# Shaping a minibinder against flagellar FliJ

The target is the flagellar protein FliJ from Alcaligenaceae: MINAGTLDTLVDLARQAAEKAGLHLRRLADERLGAEQQLAMLHSYRQDYMLRLQNTIENGVSASNYQNFRRFIDTLDAAILQQNKALAHMEGRIRESQRHWNERQRQLNAYEALATRRQCLVRDRQARAEQRLYDEAAANAYRRHLHPLS

The starting binder has 65 residues: SALIKRQEESAEPQAEILAKILGLDPDDLRAQAKLMIRILKEGEEREDRLNRRDRDGDRDRDRDR

Structure prediction before any mutation:
Amino acid sequence: MINAGTLDTLVDLARQAAEKAGLHLRRLADERLGAEQQLAMLHSYRQDYMLRLQNTIENGVSASNYQNFRRFIDTLDAAILQQNKALAHMEGRIRESQRHWNERQRQLNAYEALATRRQCLVRDRQARAEQRLYDEAAANAYRRHLHPLS
Amino acid sequence: SALIKRQEESAEPQAEILAKILGLDPDDLRAQAKLMIRILKEGEEREDRLNRRDRDGDRDRDRDR
């Protein structure tokens, strides 16, 4: 069995590990949010460009200008694809980090439960010891009452 | 890569022409193009990291031929 000093050390280490894992998971979630926002911006750009091009085509557009626009849209579509790939990769990292954080939490909970049980056992032993002292004091007082110093 | 550099060179110098065609502020379009190129560069770097990791693993196992 683990002694009290070693158990306290394990609780502290488990708490630090869980906190570190939680901070890492939060950082990954923030990165995902940023990437999601950038993807939404790219889609919004694409929609806006296509609407504006439709108006320009109605007024006439040169073949050269249309080709330049087409290359720009191809670049945007390539960026959208890369951002979707980045998000897929981030989801894998987040799932791995979530599992790691859950394991650190389970370890912390287990050590905390052992520490609580040990504290309860110590308090029970102290309470019994204090009760024995009160019982001895009462018995001594009772004996003095029966046999006064005279 | 050379492809991303060609896309970068092509997109930024033509921003004023495209902004006129689309009725957009050239500075806004330039910023949007820079975001696209940055995303492409980051994607290439990620793919390069994944490919190096896979290649190193294959070399370790492909010794008995």

The site lies on the target's helices, between Gln38 and His89. It combines an aromatic patch (Tyr45, Tyr49, Phe69, Phe72), a stretch of small or nonpolar side chains (Thr75, Leu76, Ala78, Ala79) and polar edges. The binder meets it with two helices and their connecting loop.

All structures and outcomes here come from computer prediction, with nothing measured in an experiment. Every change is made to the binder, and each design builds on the running best, which is replaced only when a design does better.

## The second helix

Does Q32F with R38L and R46T improve predicted binding over the start? Binder Gln32 lies against target Tyr45 and hydrogen-bonds to Tyr49, and binder Arg38 grazes target Gln38. Binder Arg46 hydrogen-bonds to target Gln82 and rests along Lys85, Ala86 and His89.

No, predicted binding is on a par. Phe32 meets target Leu42, Tyr45, Tyr49, Phe72 and Leu76, while Leu38 and Thr46 of the binder make no lasting contact. Added aromatic packing may offset the lost arginine contacts.

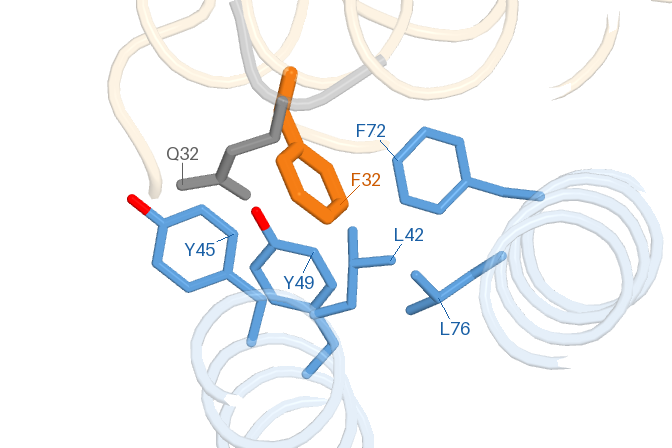
Q32F beside target Leu42, Tyr45, Tyr49, Phe72 and Leu76, with the old side chain gray, the new one orange and target residues blue. Here and below, any dashes link polar atoms that lie close in one sampled model; a bond that most other predictions lack is treated as absent in the text.

Does M36Y with I37L and L40E reduce affinity? Binder Met36 nestles among target Tyr49, Phe72, Thr75, Leu76 and Ala79. Binder Ile37 brushes target Thr75, and binder Leu40 covers target Ala78 and Ala79.

Yes, predicted affinity falls sharply, and no reliable complex emerges. A rigid tyrosine with a polar tip may fit poorly here, and glutamate would put a charge against nonpolar alanines.

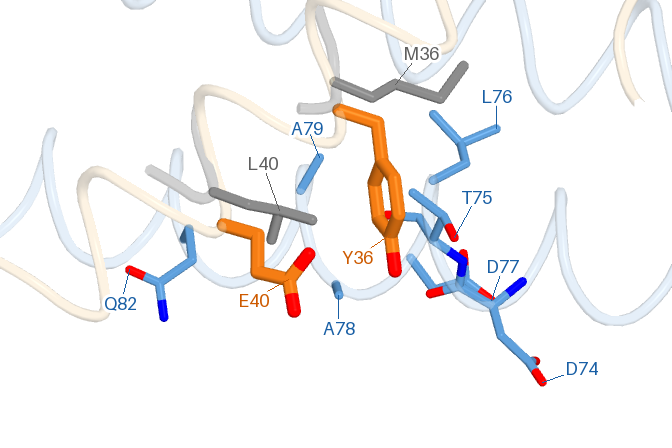
M36Y and L40E laid onto the earlier pose, near target Thr75, Leu76, Ala78 and Ala79.

Would R38H, E44Q and R46Y be a gain or a loss? Binder Arg38 skims target Gln38, binder Glu44 has no regular partner, and binder Arg46 holds the target's edge from Gln82 to His89.

A large predicted loss. The binder's placement becomes uncertain. Losing arginine's hydrogen bonds may contribute, but the earlier design with threonine there holds up, so that cannot be the whole explanation.

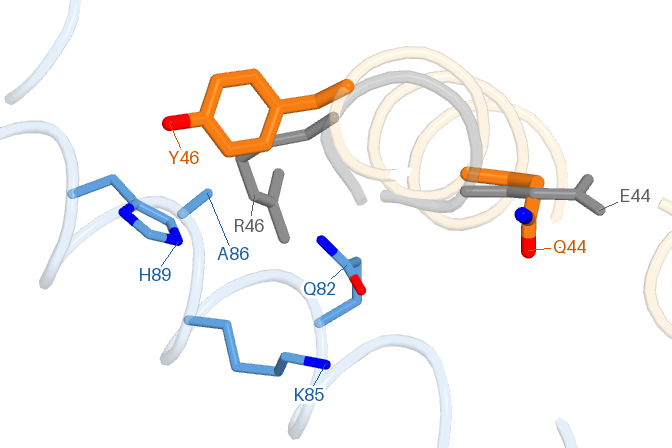
R46Y and E44Q with target Gln82, Lys85, Ala86 and His89.

## Both helices and the aromatic patch

Would E16K and L18G help or hurt the interaction? On the binder's first helix, Glu16 makes no lasting contact, while Leu18 leans on target Asn68, Phe69 and Phe72.

Neither, really, in the prediction. Glycine scarcely reaches target Phe69, but binder Gln14, Ile17 and Ile21 pick up contacts with target Phe72, Asn68 and Thr56 respectively, perhaps making up for the missing leucine.

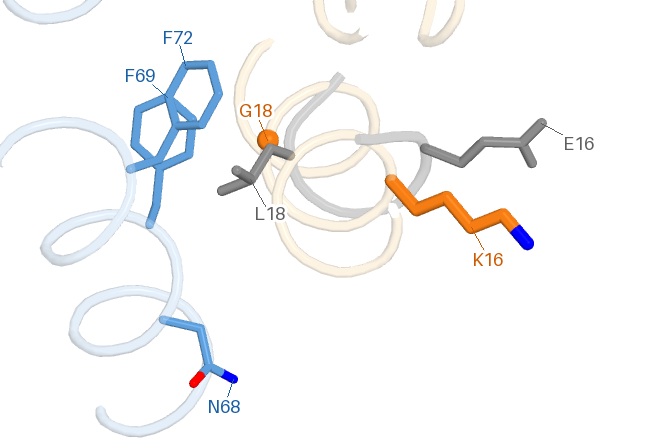
L18G and E16K with target Asn68, Phe69 and Phe72.

Is the design with Q7S, G43L and R46N worse at binding than the running best? Binder Gln7 and Gly43 lightly touch target Thr75 and Gln82 respectively, and binder Arg46 hydrogen-bonds to that same Gln82.

Yes, it is predicted to be far worse, with no dependable placement. Leucine may crowd the space glycine leaves open, and asparagine lacks arginine's reach, but the effects cannot be separated.

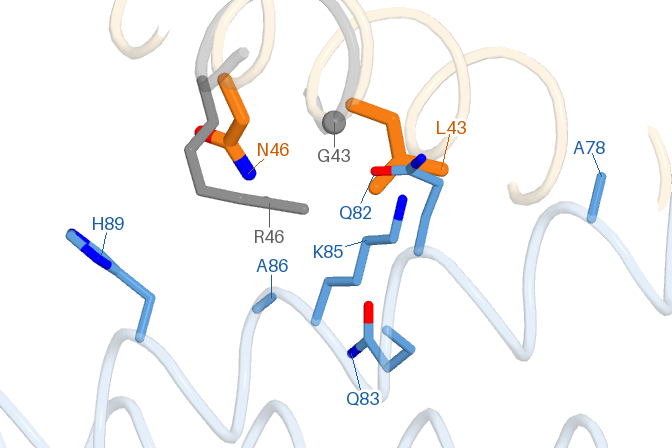
R46N and G43L laid onto the earlier pose, near target Gln82, Lys85, Ala86 and His89.

Compared with the running best, do L18N and L29V improve binding? Binder Leu18 contacts target Asn68, Phe69 and Phe72, and binder Leu29, on the second helix, contacts target Tyr49 and Phe72.

Yes, predicted binding improves, and both changes carry forward. Asn18 keeps target Phe69 and Phe72, and the valine keeps Phe72. Smaller side chains may settle more easily against these rings, though the contacts alone do not explain the gain.

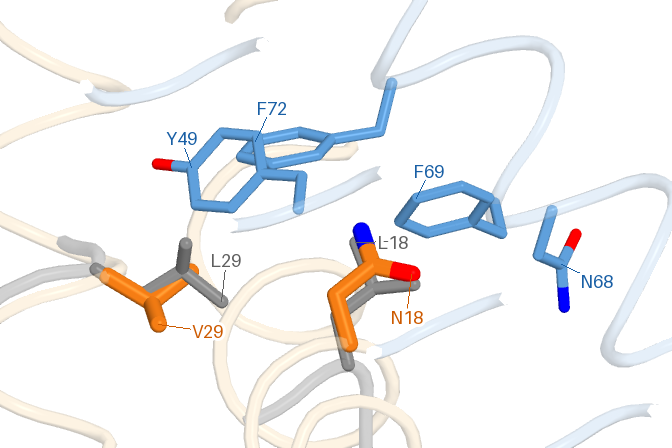
L18N and L29V beside target Tyr49, Asn68, Phe69 and Phe72.

Does N18I with A33F reduce affinity? Binder Asn18 sits against target Phe69 and Phe72, and binder Ala33 only just reaches the latter.

No, predicted affinity stays about the same. The binder docks differently, however, with its Ile18 on target Leu42 and its Phe33 on target Tyr49 and Phe72. The extra nonpolar surface seems to support another arrangement without improving on the old one.

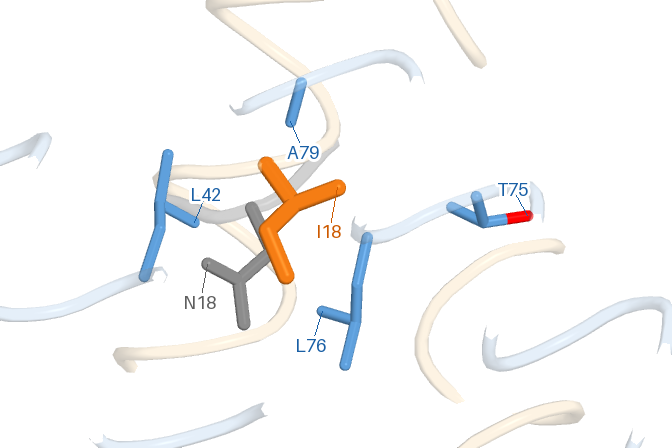
N18I with the old binder laid onto the new pose, near target Leu42, Thr75, Leu76 and Ala79.

Would G23A, I39N, E44Y and R46H be a gain or a loss? The binder's loop residue Gly23 makes a backbone hydrogen bond to target Arg52, and binder Ile39 meets target Leu42, Ala79 and Gln83. Binder Glu44 grazes target Gln82, to which binder Arg46 hydrogen-bonds.

A heavy loss in computed binding, leaving no trustworthy complex. Making position 39 polar while removing the arginine plausibly loosens the second helix, though no single change can be blamed.

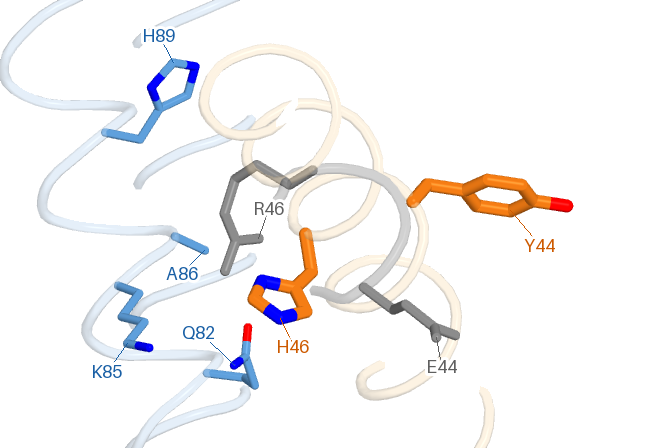
R46H and E44Y laid onto the earlier pose, near target Gln82, Lys85, Ala86 and His89.

Would Q14L, A33I and G43A help or hurt? Binder Gln14 hydrogen-bonds to target Asn68, while binder Ala33 and Gly43 skim target Phe72 and Gln82 respectively.

They are predicted to hurt badly. The binder shifts, putting the leucine on target Tyr45 and Leu76, the isoleucine on Phe72 and the alanine faintly against Thr56. The lost hydrogen bond may have helped keep the helices in register.

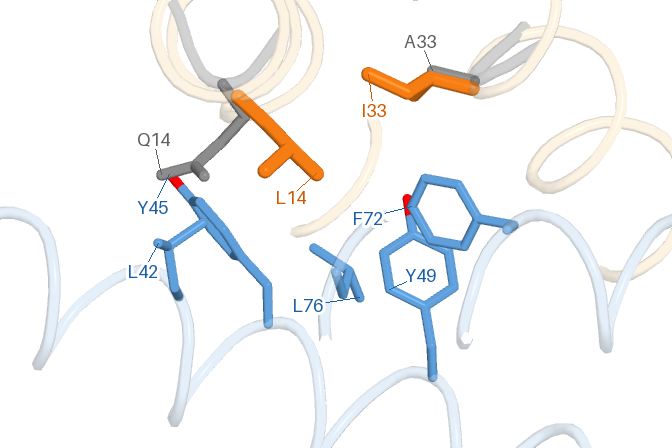
Q14L and A33I with the old binder laid onto the new pose, near target Tyr45, Phe72 and Leu76.

Is the design with Q32A, E44N and R65K a worse binder than the running best? Binder Gln32 touches target Tyr45 and hydrogen-bonds to Tyr49. Binder Glu44 brushes target Gln82, and the binder's terminal Arg65 has no steady partner.

Yes, it is computed to be worse. Ala32 still touches target Tyr45, while the other new residues make no stable contact. Alanine gives up the hydrogen bond and offers no extra packing in return, a likely cause.

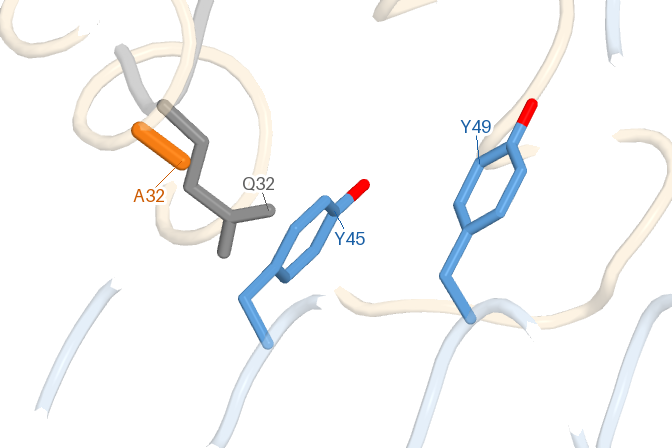
Q32A beside target Tyr45 and Tyr49.

Do N18L, M36F, L40I and E42K improve on the running best? Binder Asn18 touches target Phe69 and Phe72, and binder Met36 touches target Phe72, Thr75, Leu76 and Ala79. Binder Leu40 covers target Ala78 and Ala79, while binder Glu42 is unengaged.

No, modelled binding is comparable. Phe36 extends to target Leu42, Tyr45 and Tyr49, and the isoleucine adds target Thr75. Binder Leu18 keeps both rings, and the lysine finds no partner. Nonpolar replacements appear tolerated here, though more contacts need not mean a better design.

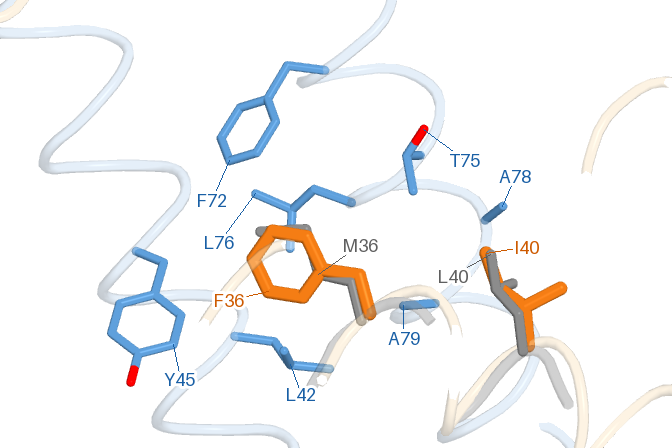
M36F and L40I among target Leu42, Tyr45, Phe72, Thr75, Ala78 and Ala79.

## The loop and its flanking helices

Does L24R with Q32W and L50Y reduce affinity? In the binder's loop, Leu24 rests on target Tyr49 and Arg52. Binder Gln32 engages target Tyr45 and Tyr49, and binder Leu50 grazes target His89.

Yes, predicted affinity drops. Arg24 forms a salt bridge with target Asp48 but sits near the positive Arg52. Tryptophan meets target Met41, Leu42 and Tyr45 without bonding to Tyr49, and binder Tyr50 is unengaged. Repulsion and the lost bond may outweigh the salt bridge.

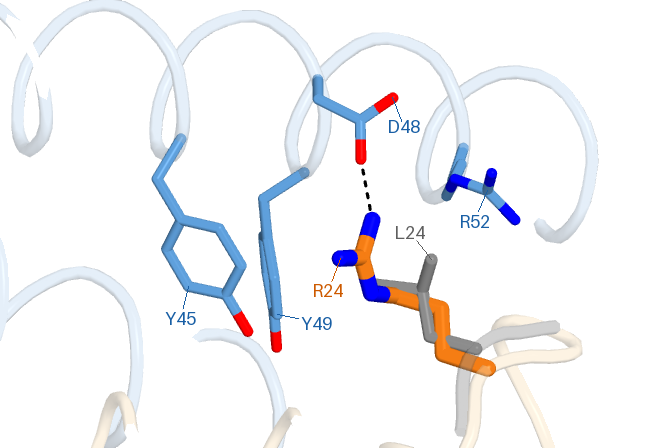
L24R beside target Tyr45, Asp48, Tyr49 and Arg52.

Would V29I, A33K, I39F and E44W be a gain or a loss? Binder Val29 and, faintly, Ala33 touch target Phe72. Binder Ile39 meets target Leu42, Ala79 and Gln83, and binder Glu44 skims target Gln82.

Neither one, as modelled. Phe39 trades target Ala79 for Gln38, and the other positions keep their partners. They seem to have room for larger side chains.

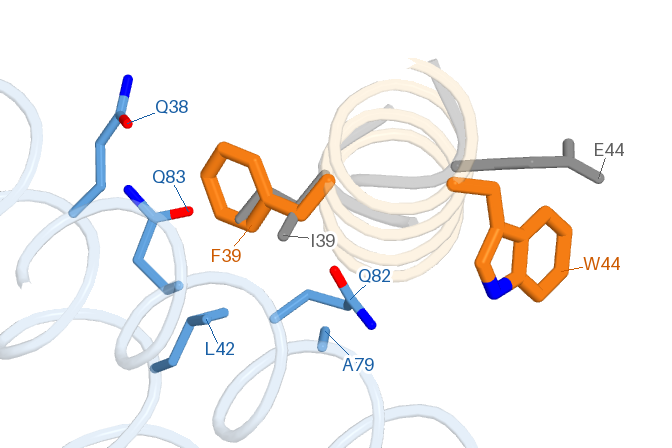
I39F and E44W near target Gln38, Leu42, Ala79, Gln82 and Gln83.

Would Q7F and Q14L help or hurt? These glutamines on the binder's first helix hydrogen-bond to target Thr75 and Asn68 respectively.

They hurt the predicted interaction severely, and the binder finds no convincing position. Neither new side chain can form those bonds. Q14L is shared with an earlier steep decline, which casts suspicion on it without isolating it.

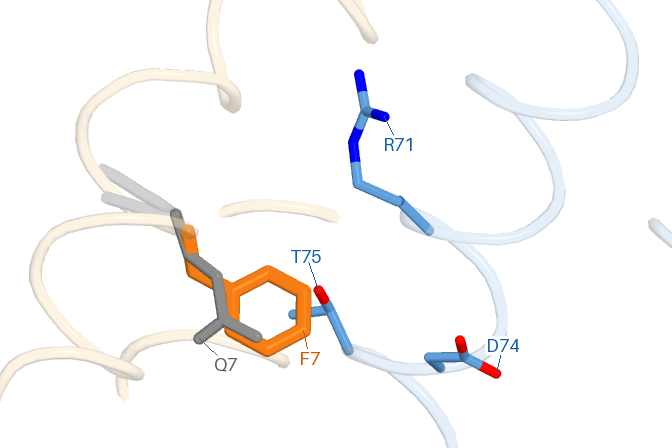
Q7F laid onto the earlier pose, near target Arg71, Asp74 and Thr75.

Is the design with L22Y, M36E and E44H worse than the running best? Binder Leu22 lies among target Tyr49, Arg52 and Phe69, its backbone bonded to Arg52. Binder Met36 contacts target Phe72, Thr75, Leu76 and Ala79, and binder Glu44 brushes target Gln82.

Yes, expected binding is much worse, and the complex is too uncertain to read. Burying glutamate against nonpolar residues is probably costly, and tyrosine may be too bulky at position 22.

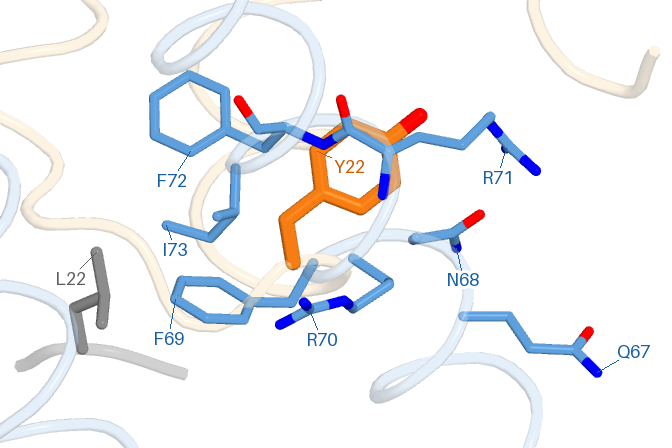
L22Y laid onto the earlier pose, near target Asn68, Phe69 and Phe72.

Do L3R, I21N, P26I and Q32L improve binding? Binder Leu3 and Pro26 have no steady partners. Binder Ile21 touches target Asn65 and makes a backbone hydrogen bond to Thr56, while binder Gln32 engages target Tyr45 and Tyr49.

Yes, predicted binding improves, and all four changes are kept. Asn21 retains the backbone bond, hydrogen-bonds to target Asn65 and touches Phe69. Binder Leu32 meets target Tyr45 and Phe72, while binder Asn18 takes over bonding to target Tyr49. Positions 3 and 26 remain unengaged. Better matching of polar and nonpolar surfaces may explain the gain.

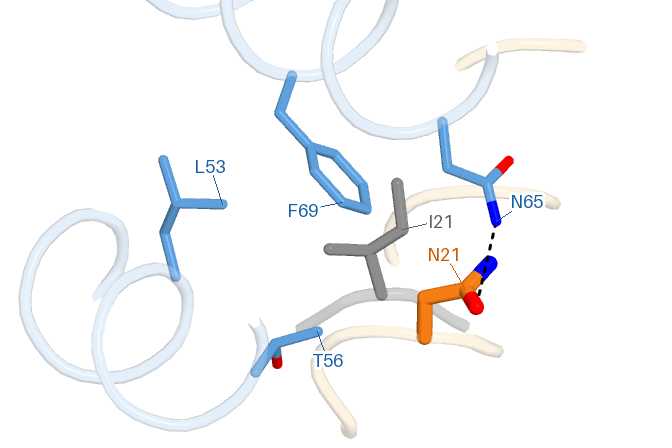
I21N beside target Leu53, Thr56, Asn65 and Phe69.

Do L22Q, L24D, M36T and L40W reduce affinity? Binder Leu22 and Leu24 share target Tyr49 and Arg52, the former also reaching Leu53, Thr56 and Phe69. Binder Met36 contacts target Phe72, Thr75, Leu76 and Ala79, and binder Leu40 touches target Ala78.

Yes, computed affinity falls steeply, with no credible docking. Three nonpolar contact residues become polar or charged together, which probably strips away much of the interface's hydrophobic core.

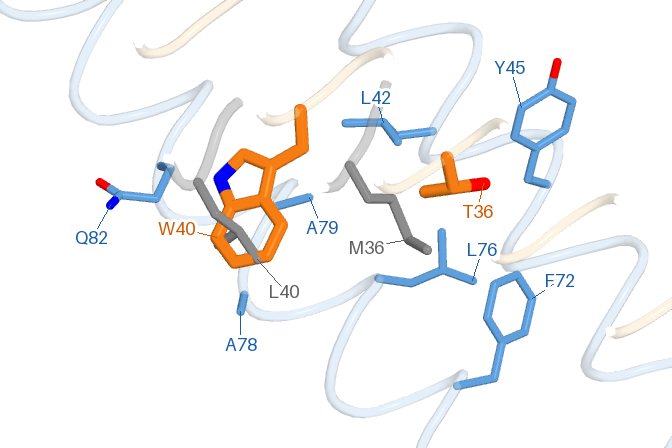
M36T and L40W near target Phe72, Leu76, Ala78 and Ala79.

Would Q7L, L24F and A33I be a gain or a loss? Binder Gln7 hydrogen-bonds to target Thr75, binder Leu24 rests on target Tyr49 and Arg52, and binder Ala33 now has no lasting contact.

A predicted gain, and this becomes the running best. Phe24 spreads across target Tyr45, Asp48, Tyr49 and Arg52, the isoleucine reaches target Phe72, and the leucine only grazes target Thr75. Binder Arg3 now meets target Thr75 and Ala78, and binder Gln14 regains its bond to target Asn68. Fuller coverage of the aromatic patch is a plausible reason.

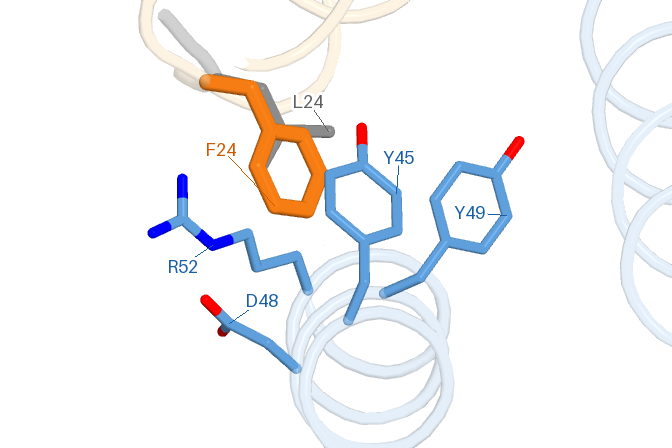
L24F beside target Tyr45, Asp48, Tyr49 and Arg52.

## The whole interface

The best design carries L3R, Q7L, L18N, I21N, L24F, P26I, L29V, Q32L and A33I, and is predicted to bind far better than the start, with a confidently modelled interface: SARIKRLEESAEPQAEINAKNLGFDIDDVRALIKLMIRILKEGEEREDRLNRRDRDGDRDRDRDR

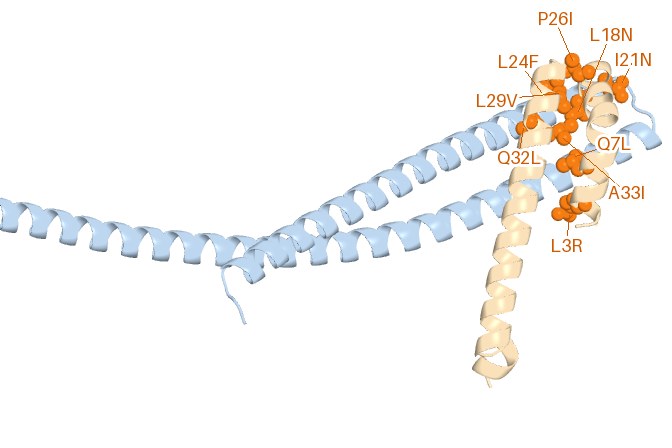
The whole final complex, with the target pale blue, the binder pale orange and side chains that differ from the start as orange spheres.

What does this target want from a binder? The predictions favor a nonpolar core. Binder Leu22 and Phe24 cover the area around target Tyr49 and Arg52, and binder Val29, Leu32 and Ile33 cover target Tyr45 and Phe72. Binder Met36, Ile39 and Leu40 surround target Ala79, with phenylalanine tolerated at 36 or 39.

At the edges, they favor hydrogen-bonding side chains: binder Gln14 for target Asn68, and binder Arg46 for target Gln82, although one design does without that arginine at no net cost. Asparagine suits binder positions 18 and 21, and binder Glu47 pairs with target Lys85.

Designs fare worse in prediction with polar or charged side chains at binder positions 22, 24, 36 or 39, glutamate or tryptophan at 40, alanine or tryptophan at 32, leucine at 14, or added bulk at Gly43. Because every change comes alongside others, each of these preferences remains an inference.